# Nanobody substitutions at the surface of AAC/APH

A tryptophan set in a helix is the most distinctive residue of this binding site, which also spans loops and strands. The target is bifunctional AAC/APH, an aminoglycoside-modifying enzyme from Bacillota, and the sequence may represent one domain of it. Every structure and binding effect here comes from computation, with nothing measured.

Target sequence: MSKNICRLDGNQIFLSVLRDDEEAVGLYAKWMSDETTCVFIEHAHSVVDITRMPGWVRDHSVMRMGIVLKETDTLIGYCHIDHRTEDMSAWLSINIGEKSVRGKGIGTEVVQILLRYCFMALGVYSVHLDVLETNTPAIKCYEKAGFRISGRYRGHCYYMRNHYDWLHMDILYEEYRQPLEP

Starting nanobody (VHH): QVQLVESGGGSVQAGGSLRLSCAASGRTDGLGLMAWFRQAPGKERENVAVIGVGFDGTYYAESVKGRFTISRDNAKNTVYLQMNSLKPEDTAVYYCAASYSFSGPPRAPYRYRYWGQGTQVTVSS

Computed backbone of the complex, before any changes:
Amino acid sequence: MSKNICRLDGNQIFLSVLRDDEEAVGLYAKWMSDETTCVFIEHAHSVVDITRMPGWVRDHSVMRMGIVLKETDTLIGYCHIDHRTEDMSAWLSINIGEKSVRGKGIGTEVVQILLRYCFMALGVYSVHLDVLETNTPAIKCYEKAGFRISGRYRGHCYYMRNHYDWLHMDILYEEYRQPLEP
Amino acid sequence: QVQLVESGGGSVQAGGSLRLSCAASGRTDGLGLMAWFRQAPGKERENVAVIGVGFDGTYYAESVKGRFTISRDNAKNTVYLQMNSLKPEDTAVYYCAASYSFSGPPRAPYRYRYWGQGTQVTVSS
């Protein structure tokens, strides 16, 4: 029996109930610690406190899920939806931690599953995310899904003696609806 | 859900010190960041300092670097801001903020879902 329980189904992948076993927690910490995805302000040397990971897994303030590759039934990343009812928005975070599966349309599928859920199930007005300006593959993935750059935090990332910008990207429900095609 | 309560504000003369406290309660497991922001009359809310809850790491606004120190007491789920060598331009309402997210711009106010009510700091010359 698979340890990965489907929560939101897709084609190549599904988004799963977040696992809390030792193997899964180790993978989350590994992916969270990767220099290209773990940017805590100006210190790229920040270290995940592994003893706090069970609390992170049990955090029910966001809808947090695993990303599972169907072909191998393997956990390859995690994501979350932060639903903000104050302004009917949703904020996404996506980390496809396994680098060997990148470039195969998986990121696009994750985004499409999340957008469909946010707009059609949660009924939000807009969906938002933040991405570093140097993460060109992710930016292209989000643009392909209909996101647009709508903001920039200049120099809010300092890494290897350089400053980089955080980009804010979003998509409105009216923009999502227009290309409703089978 | 997280509740944040600030304390320790007050009036002090230039060159003095104050220590602000922010006690977090509720579902504090899994918090990623906590931060201090401030807002002076007629100005936008600005980040003062950030501390990682799930990692080691601190950040300070340039205007307070070397004078302010952010710290955390893990046992009490309390974050502190030690403010030394205070200047009149540090006069503001100081807010504690918290976020479960580990990604995004850590100094941006919109990143923080939870905010305290604020505590007034007044520095006279």

Numbering runs sequentially along each chain, without an antibody scheme. The starting binder meets the target mostly through CDR3, with some contact from CDR1 and CDR2. Substitutions are always in the binder, and each trial is compared with the parent, the best design so far.

## 1. R107K

Is a colleague correct to expect poorer binding from R107K?

Result: No, predicted binding is comparable, and the parent stays. In CDR3, R107 lies against target H156 and hydrogen-bonds to it. Lysine keeps the packing and positive charge but loses the bond, which suggests that this bond contributes little.

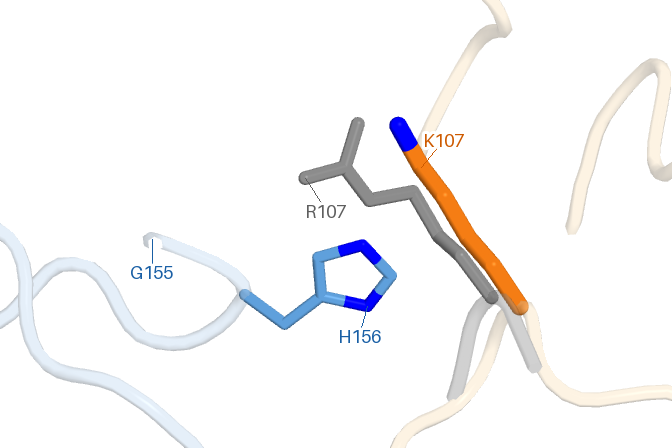
R107K near target G155 and H156, with the old side chain gray, the new one orange and target residues blue. Throughout, dashed lines are the polar contacts of just the one model drawn; a bond that most other predictions lack is treated as absent in the text.

## 2. F102L

How does F102L compare with the parent?

Result: It probably matches the parent in modelled binding and is not adopted. F102, in CDR3, rests on the target's helical residues M32 and W56. The smaller leucine reaches only M32, so a hydrophobic side chain without a ring appears sufficient here.

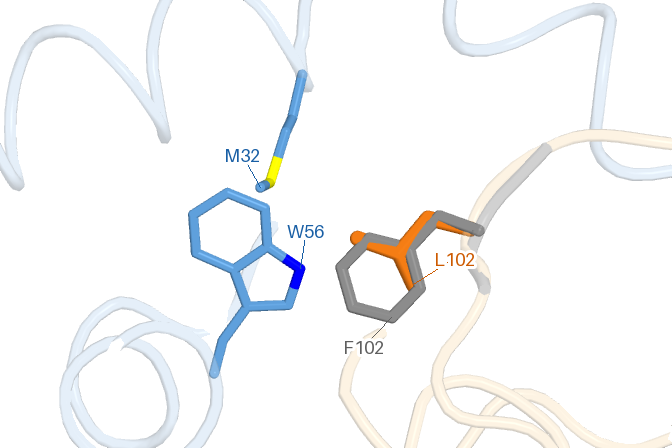
F102L with target M32 and W56.

## 3. L33Y

Is L33Y deleterious to binding?

Result: No, it is predicted to be neutral, and the parent is unchanged. L33, in CDR1, has no consistent contact with the target. Tyrosine only grazes target E42, so its ring and hydroxyl seem to add little to this interface.

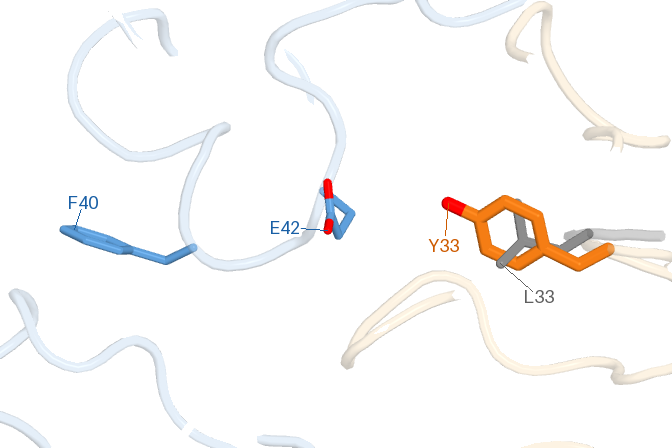
L33Y beside target F40 and E42.

## 4. G54F

Does G54F make the binder stickier?

Result: Yes, it is predicted to be stickier and becomes the parent. Glycine at this CDR2 position only brushes target V47 and D49. Phenylalanine settles against target M32, V48, R52 and M53. The methionines, valine and arginine's hydrocarbon stem offer a nonpolar surface, and covering it probably explains the gain.

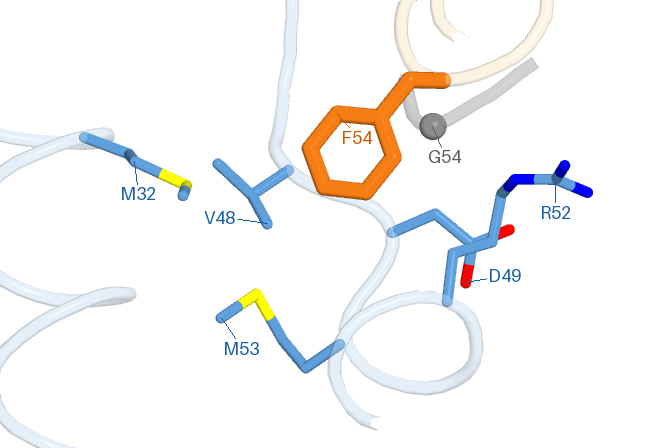
G54F among target M32, V48, D49, R52 and M53.

## 5. Y110W

Would dropping Y110W mean missing a better binder?

Result: No, it is predicted to bind about the same and is left out. Y110, in CDR3, packs against target W91, D130 and Y153, and hydrogen-bonds to D130. Tryptophan loses the D130 packing but keeps the rest, along with a bond from its backbone to target R84. Both residues combine an aromatic surface with a hydrogen-bond donor, which may make them interchangeable.

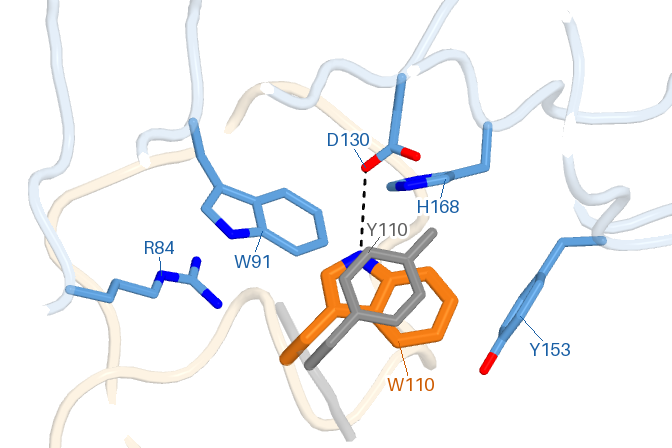
Y110W with target R84, W91, D130, Y153 and H168.

## 6. G104K

Is G104K an upgrade or a downgrade?

Result: It is a large predicted downgrade, so glycine stays. G104, in CDR3, lightly touches target E42, D130 and W166. The nearby acids might seem to suit lysine, but the variant cannot be placed reliably on the target. The loop may lack room for a long side chain or need glycine's backbone freedom.

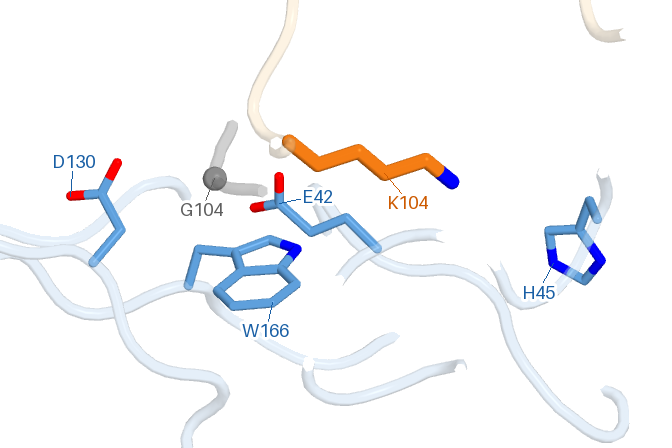
G104K near target E42, H45, D130 and W166.

## 7. Y100F

Does Y100F weaken binding, as a colleague suspects?

Result: No, computed binding is comparable, and tyrosine is retained. Either ring at this CDR3 position lies against target D59 and S61, so the hydroxyl looks dispensable in this parent. Binder R27 also picks up contact with target H60, without evident benefit.

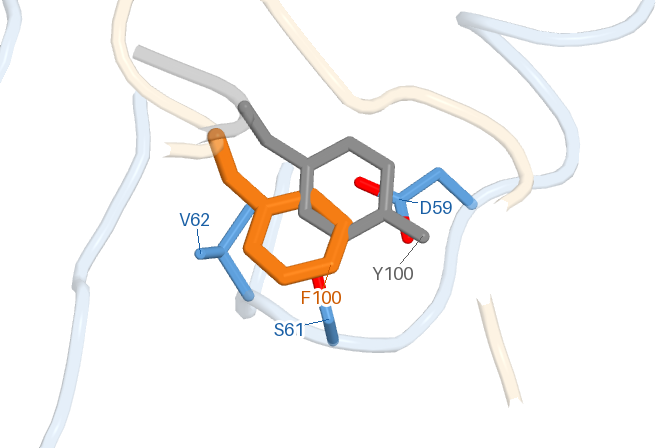
Y100F beside target D59, S61 and V62.

## 8. Y100D

How does Y100D fare against the parent?

Result: It probably underperforms in predicted binding and is discarded. Tyrosine's packing on target D59 and S61 gives way to an uncertain binding arrangement, so no new contacts can be assigned. Since phenylalanine is tolerated, plausible causes are loss of the ring and a negative charge near target D59.

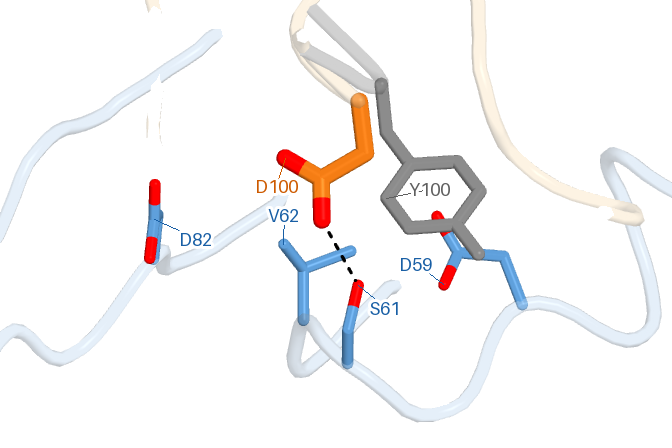
Y100D with target D59, S61, V62 and D82.

## 9. L33Y

Is L33Y deleterious in the parent that now carries G54F?

Result: No, it is predicted to be advantageous and is carried forward. Neither leucine nor tyrosine holds a steady target contact from this CDR1 position, but binder Y100 gains a hydrogen bond to target S61. An indirect effect on loop arrangement is possible, though the contacts do not establish a cause. A substitution that is neutral in one parent can help in another.

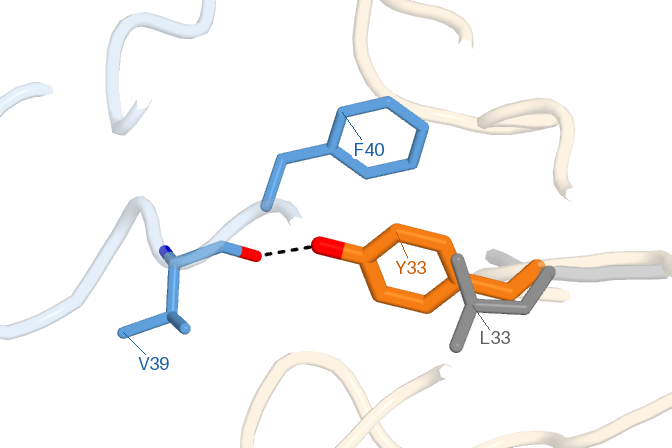
L33Y near target V39 and F40.

## 10. P105A

Does P105A make the binder stickier?

Result: No, it is modelled as less sticky, and proline stays. P105, in CDR3, nestles against target D130, Y153, H156 and W166. Alanine keeps Y153 and W166, loses the other packing and hydrogen-bonds to D130 through its backbone. That bond apparently cannot replace proline's fit among aromatic residues or its stiffening of the loop.

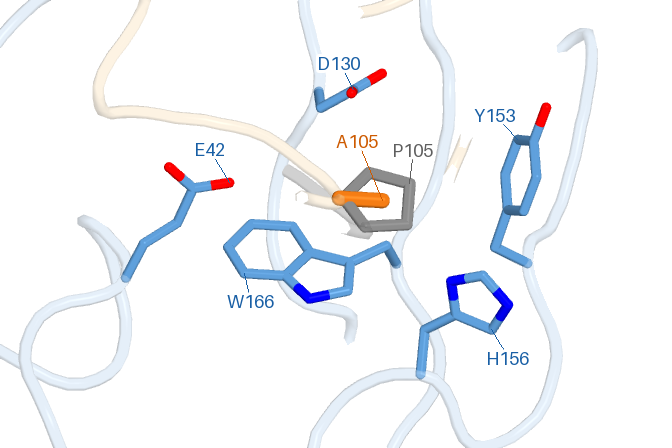
P105A among target E42, D130, Y153, H156 and W166.

## 11. G30M and R113L

Would dropping the pair G30M and R113L mean missing a better binder?

Result: No, predicted binding declines sharply, and neither is kept. In the parent, the backbone of G30 in CDR1 hydrogen-bonds to target D59 and R64. R113, in CDR3, forms salt bridges with target D82 and E86, bonds to the H83 backbone and leans on R84. The variant has no dependable modelled placement. Crowding at position 30 or lost charge at 113 could be responsible, but this trial cannot separate them.

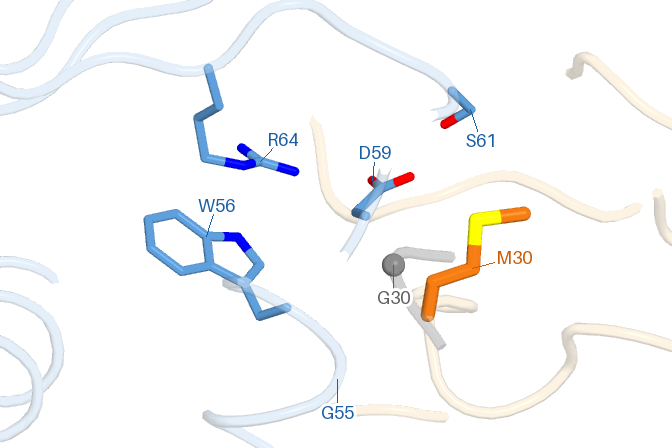
G30M with target G55, W56, D59, S61 and R64.

## 12. V53D

Is V53D an upgrade or a downgrade?

Result: It is a predicted downgrade, so valine remains. V53, in CDR2, hydrogen-bonds through its backbone to target R52, whereas aspartate forms a salt bridge with that arginine. Meanwhile, binder Y100 loses its bond to target S61, and binder F102 leaves target M32 and W56. The salt bridge seems to come at the cost of the wider fit.

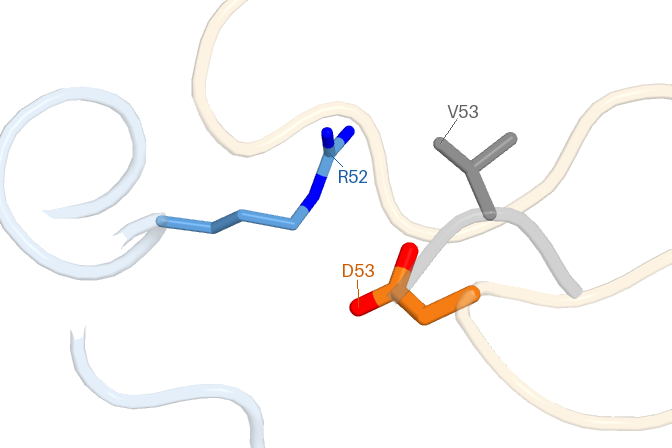
V53D beside target R52, with the old binder laid onto the new pose.

## 13. D29N and Y110F

Is a colleague correct that D29N with Y110F binds more poorly?

Result: Yes, predicted binding is weaker, and both are set aside. In CDR1, either residue at position 29 rests against target G55. In CDR3, F110 keeps target W91 and Y153 but loses both packing and hydrogen bonding with D130, while binder R111 gains contact with W91. The missing hydroxyl is a plausible cause, since the tolerated tryptophan also bonds to D130. However, the charge removed by D29N may matter too.

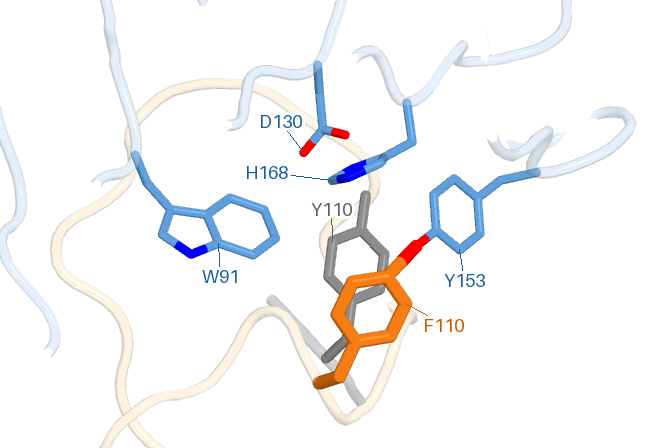
Y110F with target W91, D130, Y153 and H168.

## 14. R113H

How does R113H compare with the parent?

Result: It probably underperforms in computed binding, so arginine stays. Histidine at this CDR3 position still touches target R84 but loses the salt bridges to D82 and E86 and the bond to the H83 backbone. Being shorter and mostly uncharged, it likely suits these acids poorly. A new bond from binder R27 to the backbone of target R58 does not make up the difference.

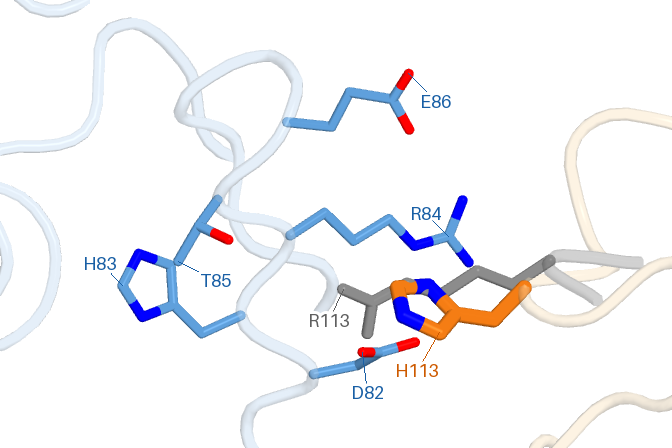
R113H along target D82, H83, R84, T85 and E86.

## 15. S103F

Is S103F deleterious to binding?

Result: No, it is predicted to be advantageous and joins the parent. Serine at this CDR3 position barely reaches target S93 and W166. Phenylalanine packs against target I41, S93 and I94, probably filling a partly hydrophobic space that serine leaves open. Elsewhere, binder Y33 gains contact with target E42, and binder F55 loses contact with target M32.

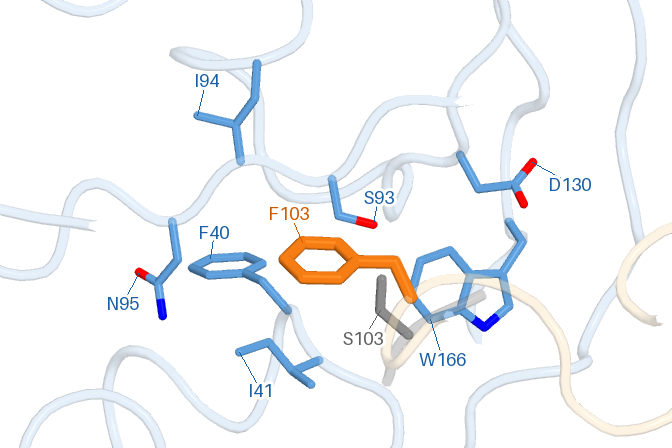
S103F among target F40, I41, S93, I94, N95, D130 and W166.

## 16. R27N and F54L

Do R27N and F54L together make the binder stickier?

Result: Yes, the pair is predicted to be stickier, and both are carried forward. In CDR1, R27 packs on target H60 and S61 and bonds to the H60 backbone, whereas asparagine hydrogen-bonds to S61. In CDR2, leucine preserves phenylalanine's contacts with target M32, V48, R52, M53 and W56, and adds a backbone-to-backbone bond with D49. Binder F55 gains target V47, while binder Y33 leaves target E42. Leucine may let CDR2 sit more snugly, but neither substitution can be credited alone.

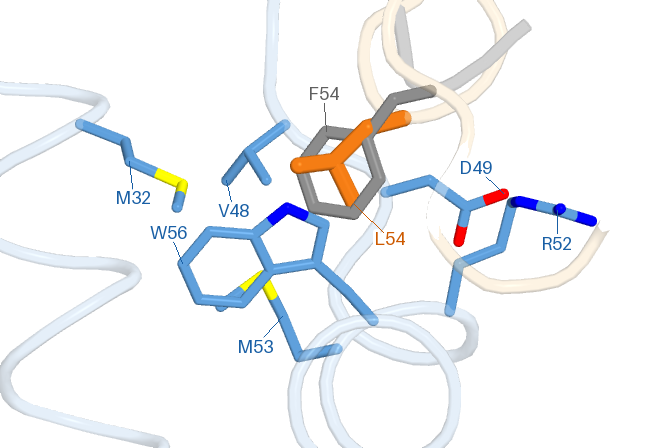
F54L with target M32, V48, D49, R52, M53 and W56.

## 17. G30E

Would dropping G30E mean missing a better binder?

Result: No, predicted binding declines, and glycine is kept. This CDR1 position loses its backbone bonds to target D59 and R64. Glutamate bonds to the target's H60 backbone but presses its negative charge against D59. Neighboring binder N27 loses its bond to target S61, and binder D29 loses target G55 and D59. Crowding and repulsion probably outweigh new contacts from binder Y100 to target D82 and binder F103 to target Y78.

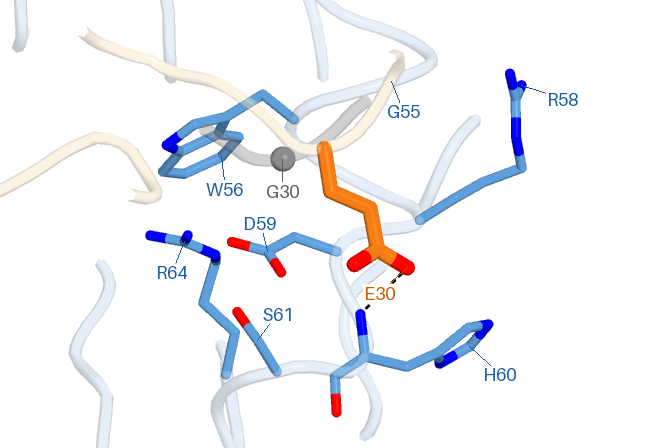
G30E near target G55, W56, R58, D59, H60, S61 and R64.

## The final design

The best design is the one from trial 16, carrying R27N, L33Y, G54L and S103F relative to the start. It is predicted to bind far better than the starting nanobody, with moderate confidence in the modelled interface.

Final sequence: QVQLVESGGGSVQAGGSLRLSCAASGNTDGLGYMAWFRQAPGKERENVAVIGVLFDGTYYAESVKGRFTISRDNAKNTVYLQMNSLKPEDTAVYYCAASYSFFGPPRAPYRYRYWGQGTQVTVSS

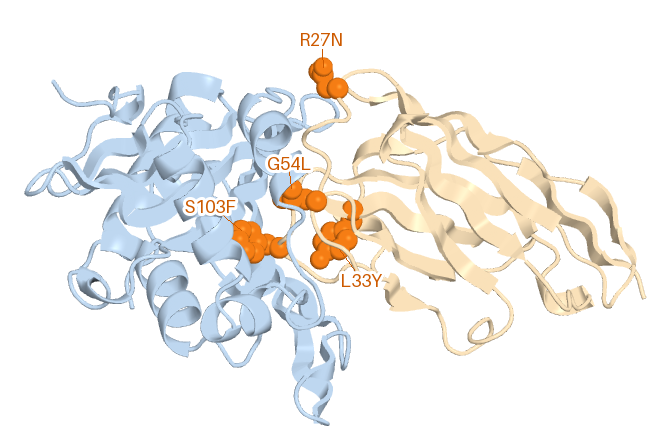
The final complex, with the target pale blue, the binder pale orange and side chains that differ from the start as orange spheres.

## What this target wants

The predictions favor hydrophobic side chains at binder position 54, where leucine or phenylalanine covers target M32, V48 and M53, and at 103, where phenylalanine meets target I41 and I94. Position 102 accepts phenylalanine or leucine, and 105 prefers proline to alanine against target Y153, H156 and W166.

They also favor arginine at binder position 113, facing target D82 and E86, and an aromatic ring at 100. Position 110 seems to suit an aromatic residue that can donate a hydrogen bond to target D130. Tyrosine at 33 helps in one context, perhaps indirectly, and asparagine at 27 is supported only alongside F54L.

The predictions argue against long side chains in place of binder glycines 30 and 104, and against acidic residues at 30, 53 and 100. A new salt bridge or hydrogen bond is not expected to help if it costs the surrounding fit.